# Mutants of a minibinder against glutaredoxin arsenate reductase

Target, glutaredoxin arsenate reductase: MIKVLFVCIHNSARSQIAEELLKKYGGENFGVQSAGLEPGILNPLAVEVLKEEGIDITGKQTQSVFDIFKEGKLFNYVVTVCDEGNSQRCPIFPGQTSRIHWSFKDPSSFTGTYEENLAQTRAVKEEIKEAVLAFIEMIDIKTKRIQQRCVFNLETIQLF

Starting minibinder: GRLRRELRRALRRAKRALRAAQRSGADEDAVFALMDQVYAVVRVLHAMGDPRYEELIDDGVELLRQLLYADDREERRRKVREAARWIREVERAI

Structure prediction before any mutation:
């Protein structure tokens, strides 16, 4: 099982969308969580665009990165999903982990009509989905390379 | 037992990272390495499951938060000193 943590500032939209899409498309190979530096209120637009993917997170609670620290959890990958274009702070998560950064706009910053904001949030969700699918493919490639190394090294079993 | 040995090993690594951070004048890379080792100690304390360590775990997580948000060298040096105190508190508890 590959353990993945998605982190944004509030855990209200981007990291929630990433978590749920990786769960859906990555299946049981992945243990996925998301958290925020300053956990906020779940964004209704994120709930709506995930419903369009067949995923219902109504009533889901946001959580703090620091609660994750308190529980002593480890991850193979920590993915920050902050929007560096708006000078948002991107945390660096400590631990022996692979660190990845994805830049996405924050749906909570959209200032249009409901329909305009929903459309923009849907666009962000599609960007996240493409990144998640690419991430799954990258993991599959790495798994294949490890298996090939194990075949060529008959005296050694490498645990993933 | 085994967890107590792991805690001693984690403390030795944390002390090495602490000294490196002190020698570097709280350089960003050295402070990040210290954060990694502080987290390793917190993880072992948590795995031990002993309620006596709950306050140490809370203090360690707070230390990690403060190190993460320390944006200039003087603030980093202050938090490195706090890390030194916390590491000594963990040592005294075992």
């Amino acid at each position: 099982m590959i353990k993945v943590l998605f982190v944004c500032i509030h855990n209200s939209a981007r990291s929630q969308i990433a978590e749920e899409l990786l769960k859906k498309y990555g299946g049981e190979n992945f243990g996925v969580q998301s958290a925020g530096l300053e956990p906020g209120i779940l964004n209704p637009l994120a709930v709506e665009v995930l419903k369009e993917e067949g995923i219902d997170i109504t009533g889901k609670q946001t959580q703090s990165v620091f609660d994750i620290f308190k529980e002593g959890k480890l991850f193979n990958y920590v993915v920050t999903v902050c929007d560096e274009g708006n000078s948002q702070r991107c945390p660096i998560f400590p631990g022996q982990t692979s660190r990845i950064h994805w830049s996405f706009k924050d749906p909570s910053s959209f200032t249009g009509t409901y329909e305009e904001n929903l459309a923009q949030t849907r666009a962000v969700k599609e960007e996240i989905k493409e990144a998640v699918l690419a991430f799954i493919e990258m993991i599959d490639i790495k798994t294949k390379r490890i298996q090939q190394r194990c075949v060529f090294n008959l005296e050694t079993i490498q645990l993933f | 037992g085994r967890l107590r040995r792991e805690l001693r090993r984690a403390l030795r690594r944390a002390k090495r990272a602490l000294r490196a951070a002190q020698r570097s004048g709280a350089d960003e890379d050295a402070v990040f390495a210290l954060m990694d080792q502080v987290y390793a100690v917190v993880r072992v304390l948590h795995a031990m499951g002993d309620p006596r360590y709950e306050e140490l775990i809370d203090d360690g997580v707070e230390l990690l938060r403060q190190l993460l948000y320390a944006d200039d060298r003087e603030e980093r040096r202050r938090k490195v000193r706090e890390a030194a105190r916390w590491i000594r508190e963990v040592e005294r508890a075992i």

All structures and binding effects described here, however plausible, are computed and have not been measured.

## Y39W and I57T

With binder mutations Y39W and I57T, the modelled interface deteriorates severely. In the starting design, the first reference, Y39 packs against target F69, G72 and P94 and hydrogen-bonds to the K73 backbone, while I57 rests on target K70. The mutant has no reliable pose, perhaps because tryptophan is bulkier and lacks tyrosine's hydroxyl.

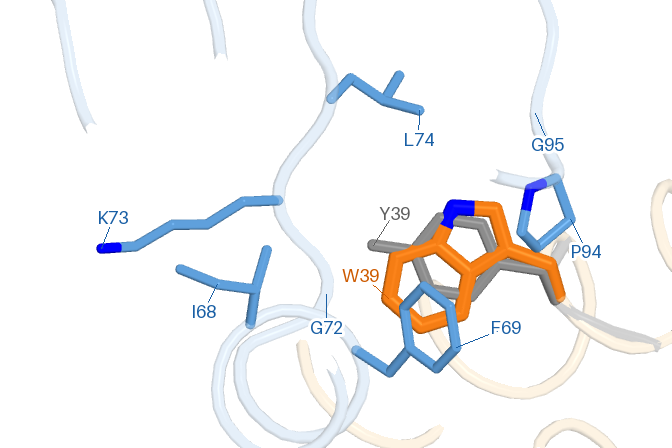
Y39W overlaid on the reference pose near target F69, G72, K73 and P94, with the old side chain gray, the new orange and target residues blue. These views use one predicted model apiece and draw its polar contacts as dashes; a bond that most other predictions lack is treated as absent in the text.

## V42I and W86E

Together, V42I and W86E are expected to enhance affinity. Binder residue 42 only grazes target F69 before and after, and residue 86, in helix 4, has no lasting target contact either way. The contacts do not explain the gain. This mutant becomes the reference.

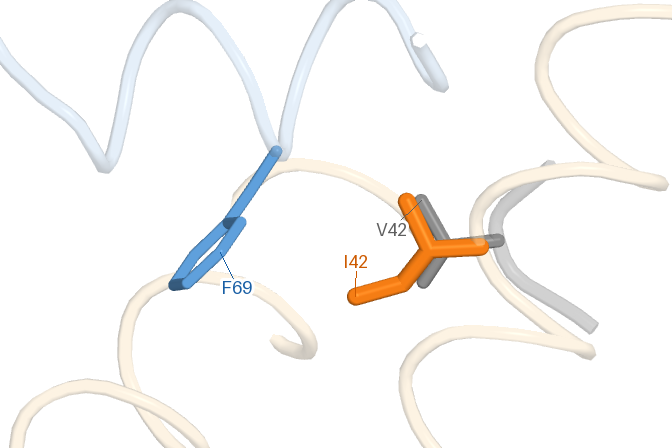
V42I beside target F69.

## Y39V and V61E

Y39V with V61E sharply decreases predicted affinity, leaving no dependable pose. Valine probably cannot span the surface that binder Y39 covers, while glutamate puts a charge where V61 packs against target F66, F69 and K70. Either could be responsible.

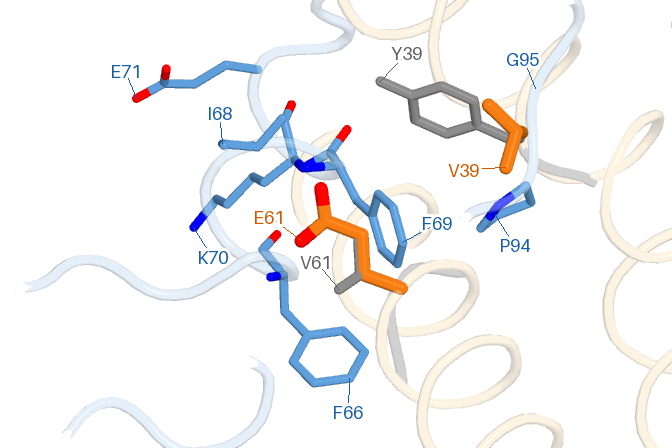
Y39V and V61E overlaid on the reference pose near target F66, F69, K70 and P94.

## L64Y and Y69F

On introducing L64Y and Y69F, the modelled interface deteriorates greatly and the pose becomes uncertain. Binder L64 packs against target F69, where tyrosine may not fit. Binder Y69 hydrogen-bonds to target E38 in the reference, which a phenylalanine side chain cannot do.

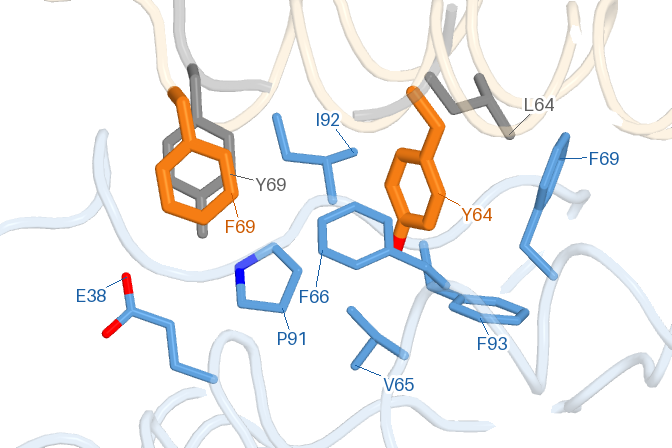
L64Y and Y69F with target E38, F66 and F69.

## I57V and L68T

The pair I57V and L68T is expected to reduce affinity. Binder I57 packs against target K70, which valine hardly reaches. L68 lies against target F66 and F69, whereas threonine only brushes L37, F66 and P91. Both shorter side chains appear to give up useful nonpolar contact.

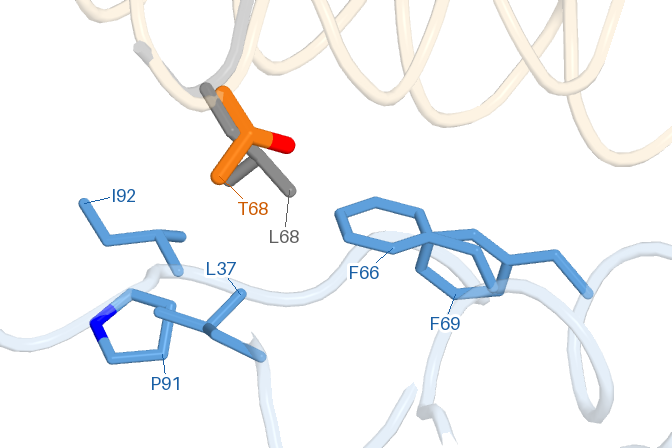
L68T with target L37, F66, F69 and P91.

## V61P

Predicted affinity decreases steeply with V61P, and no convincing pose remains. Binder V61 meets target F66, F69 and K70 from within helix 3. Proline lacks the amide hydrogen needed for helical bonding and probably distorts this part of the binding face.

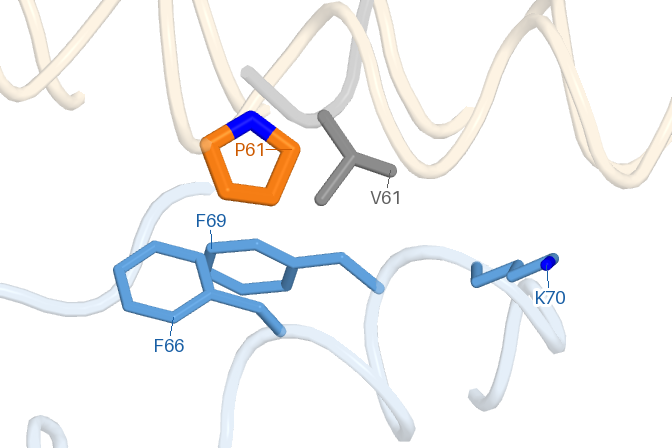
V61P overlaid on the reference pose beside target F66, F69 and K70.

## E54P and R65I

Combining E54P and R65I is expected to reduce affinity substantially. Binder residue 54 loses its marginal contact with target K70. I65 packs against target F66 as arginine did, but binder L68 no longer does. Proline or the β-branched isoleucine may unsettle helix 3.

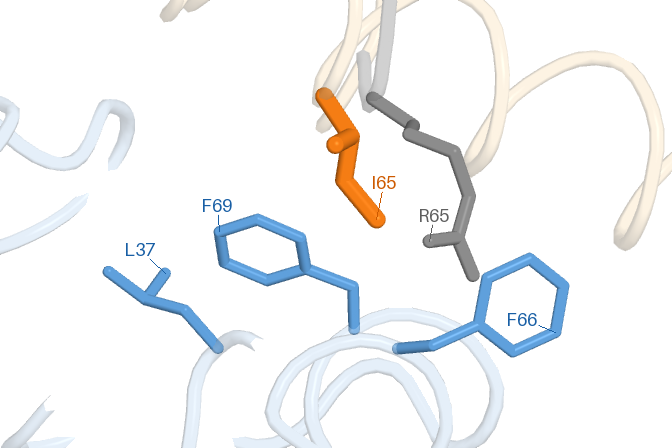
R65I with target L37, F66 and F69.

## D36S and Y39R

The modelled interface deteriorates drastically under D36S and Y39R, with no trustworthy pose. Binder D36 hydrogen-bonds to the target G95 backbone and forms a salt bridge with R99, which neutral serine cannot do. Arginine also removes the ring that binder Y39 sets against target F69 and P94.

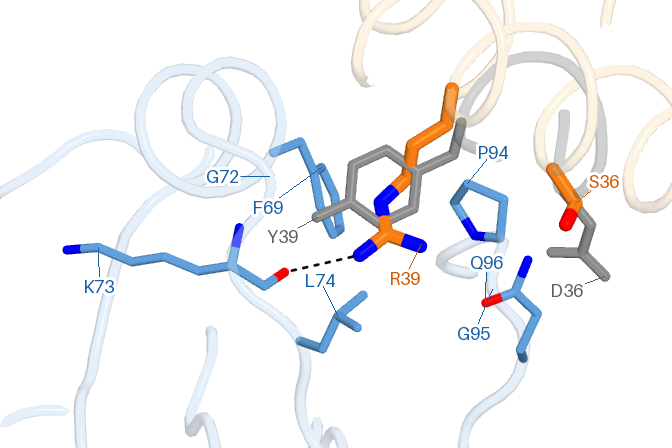
D36S and Y39R overlaid near target F69, K73, P94 and G95.

## H46R

With H46R, predicted affinity increases. In binder helix 2, histidine packs against target E71 and hydrogen-bonds to its backbone; arginine bonds to the K70 backbone instead. The longer, flexible donor may reach a backbone carbonyl with better geometry. H46R joins the reference.

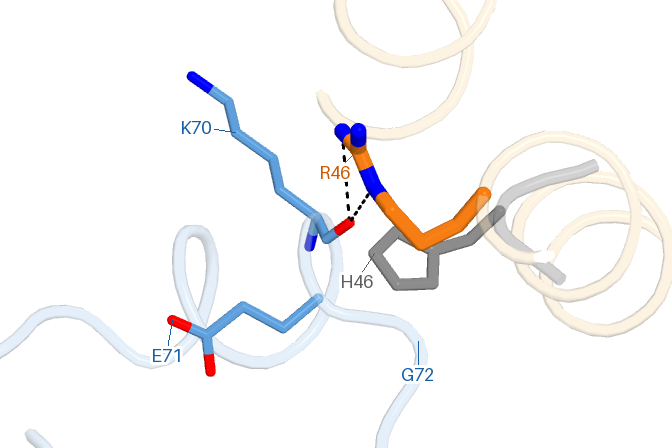
H46R with target K70, E71 and G72.

## F32L and R43Q

When F32L accompanies R43Q, the modelled interface improves. Binder L32 keeps phenylalanine's contact with target I92 and also packs against R99. Q43 gives up target L74 but retains the G72 packing and backbone hydrogen bond, adding another to the K73 backbone. Its amide, both donor and acceptor, seems suited to this loop.

Elsewhere, binder Y69 regains a hydrogen bond to target E38, and L68 leaves target P91. Both mutations enter the reference, their contributions unresolved.

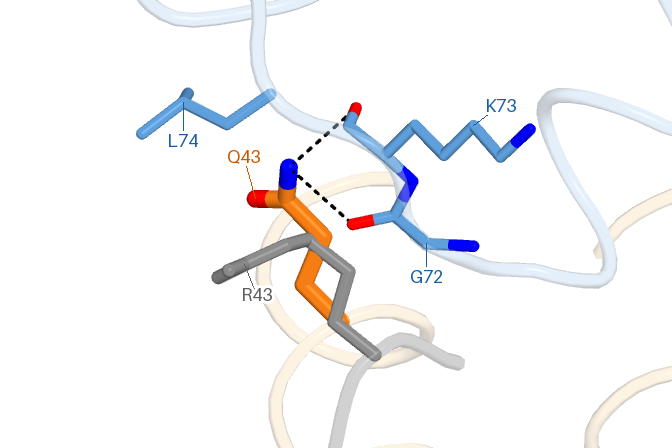
R43Q with target G72, K73 and L74.

## I42R and A70D

I42R plus A70D greatly decreases predicted affinity, and the mutant cannot be placed reliably. Binder I42 only skims target F69, and the loop residue A70 has no persistent target contact. The contacts offer little explanation, though a charge near the target's aromatic ring may be costly.

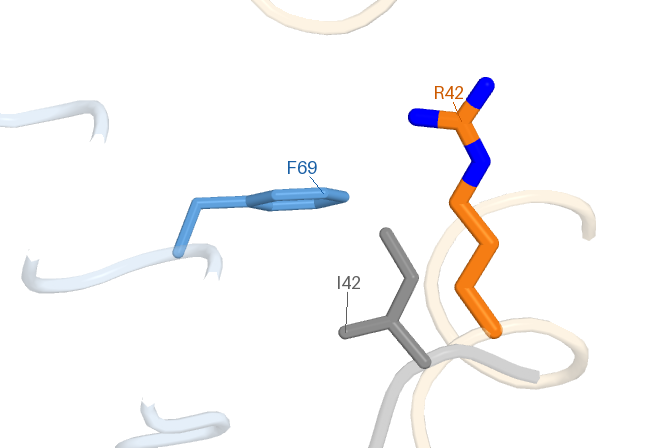
I42R beside target F69.

## L32E and R46V

L32E and R46V leave predicted affinity essentially unchanged. Binder E32 still packs against target I92 but no longer against R99. V46 trades the hydrogen bond to target K70 for packing on E71, and binder Y39 gains target F93. Both positions appear adaptable, although opposing effects could cancel. The reference is retained.

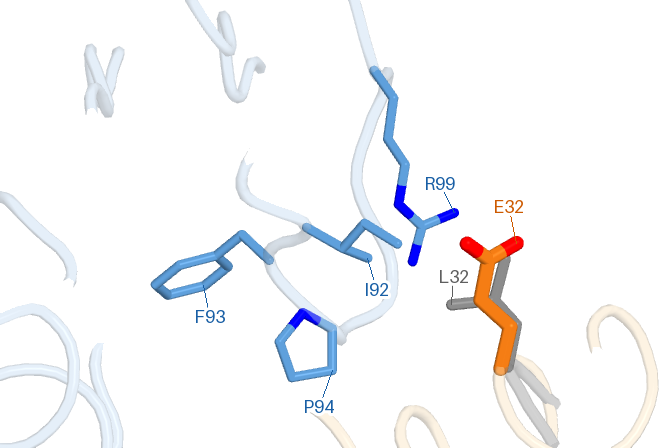
L32E with target I92, F93, P94 and R99.

## L32W and D36T

For L32W with D36T, the modelled interface deteriorates markedly. Binder W32 adds target F93 and P94 to its contacts. T36 keeps the hydrogen bond to target G95 but loses the R99 salt bridge. Binder Y39 and Y69 gain packing, while Q43 loses its bond to target G72 and L64 leaves target P94. The added packing apparently fails to repay these losses.

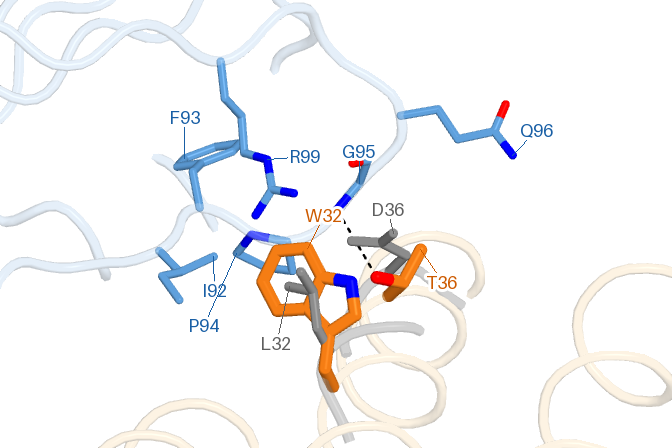
L32W and D36T with target I92, F93, P94, G95 and R99.

## R46K and R65Y

A large reduction in affinity is expected from R46K and R65Y. Binder K46 exchanges the bond to target K70 for a salt bridge with E71. Y65 extends its packing from target F66 to L37, V65 and F69, and hydrogen-bonds to the L37 and F66 backbones. However, binder Q43 loses both backbone bonds and L64 loses target P94, suggesting that the local gains shift the binder unfavorably.

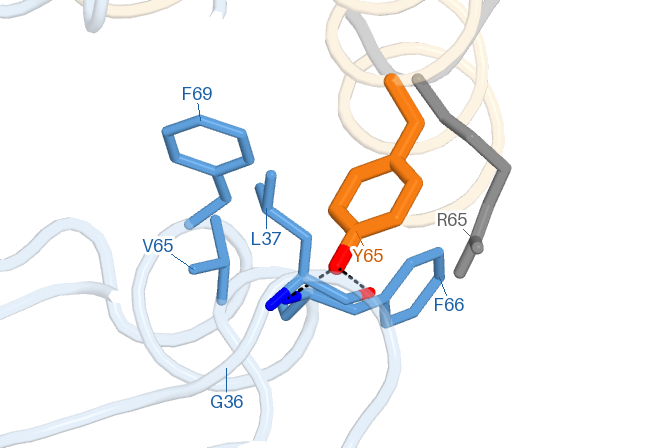
R65Y with target L37, V65, F66 and F69.

## L64R

L64R alone causes a large decrease in predicted affinity, with no credible pose. Binder L64 packs against target F69 and P94, a nonpolar site where arginine would probably bury an unpaired charge.

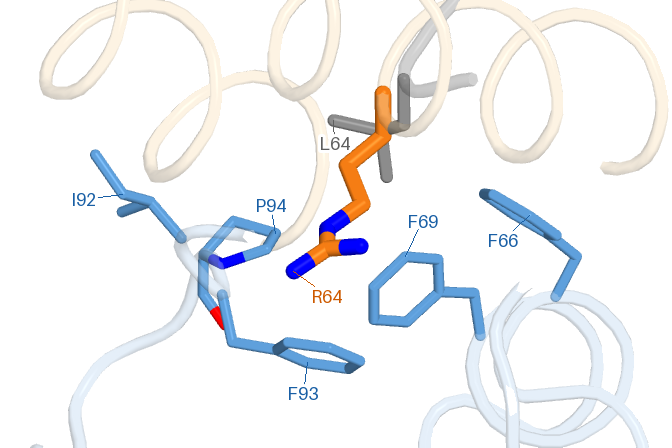
L64R overlaid on the reference pose near target F66, F69 and P94.

## D36Y and R46E

With D36Y and R46E, the modelled interface deteriorates so far that no pose is dependable. Tyrosine cannot replace binder D36 in the salt bridge to target R99. Glutamate cannot donate the hydrogen bond that R46 makes to the target K70 backbone, and may repel E71.

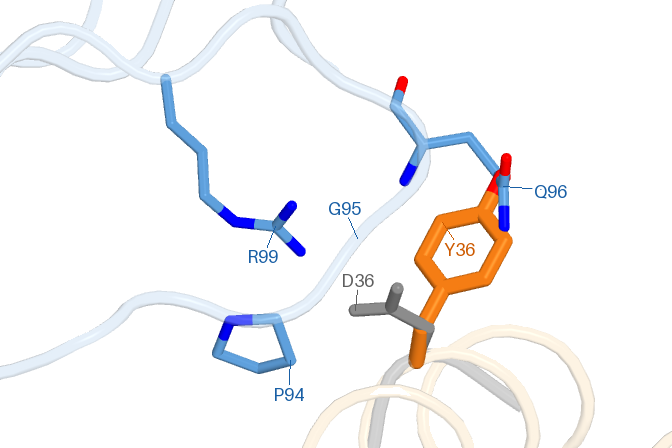
D36Y overlaid on the reference pose near target G95 and R99.

## M35V

M35V is expected to reduce affinity strongly. Binder residue 35 still packs against target P94, and Y39 and Y69 gain packing. Yet three binder residues lose contacts: L32 with target R99, Q43 with the K73 backbone, and L64 with P94. The short, branched valine may alter how helix 2 sits on the target.

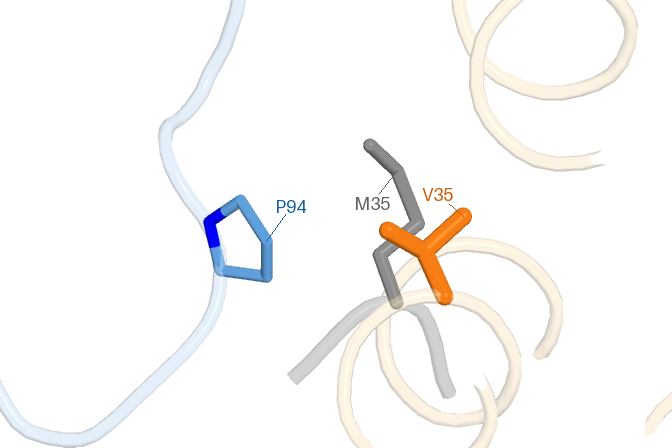
M35V beside target P94.

## The resulting design

The best design carries F32L, V42I, R43Q, H46R and W86E. Its predicted affinity is far above that of the start, and its interface is modelled with confidence.

Final sequence: GRLRRELRRALRRAKRALRAAQRSGADEDAVLALMDQVYAVIQVLRAMGDPRYEELIDDGVELLRQLLYADDREERRRKVREAAREIREVERAI

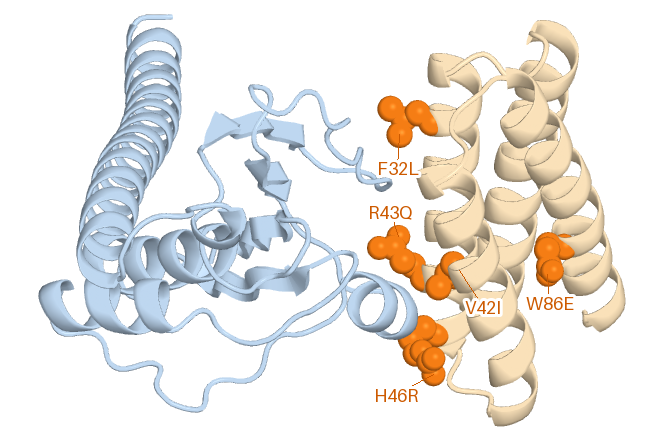
The final complex, with the target pale blue, the binder pale orange and side chains differing from the start as orange spheres.

## What the target wants from a binder

The predictions favor close nonpolar packing on target F66, F69 and P94, supplied by binder M35, Y39, V61, L64 and L68. Single mutations support methionine at 35, leucine at 64 and valine over proline at 61. Every mutant lacking Y39 loses its pose, although each carries a second mutation.

Around this core, the models favor an acid at binder position 36 facing target R99, and hydrogen-bonding side chains at 43 and 46 for the target backbone from K70 to K73. Glutamine and arginine serve there, though 46, like 32, appears to tolerate alternatives. Binder D58 and D71 pair with target K70 and R89, but neither is varied here.

The predictions disfavor proline in helix 3, charge against the aromatic patch and shortened packing residues. Large aromatics at binder positions 32 and 65 also warrant caution, since their added contacts come in mutants that lose others across the interface.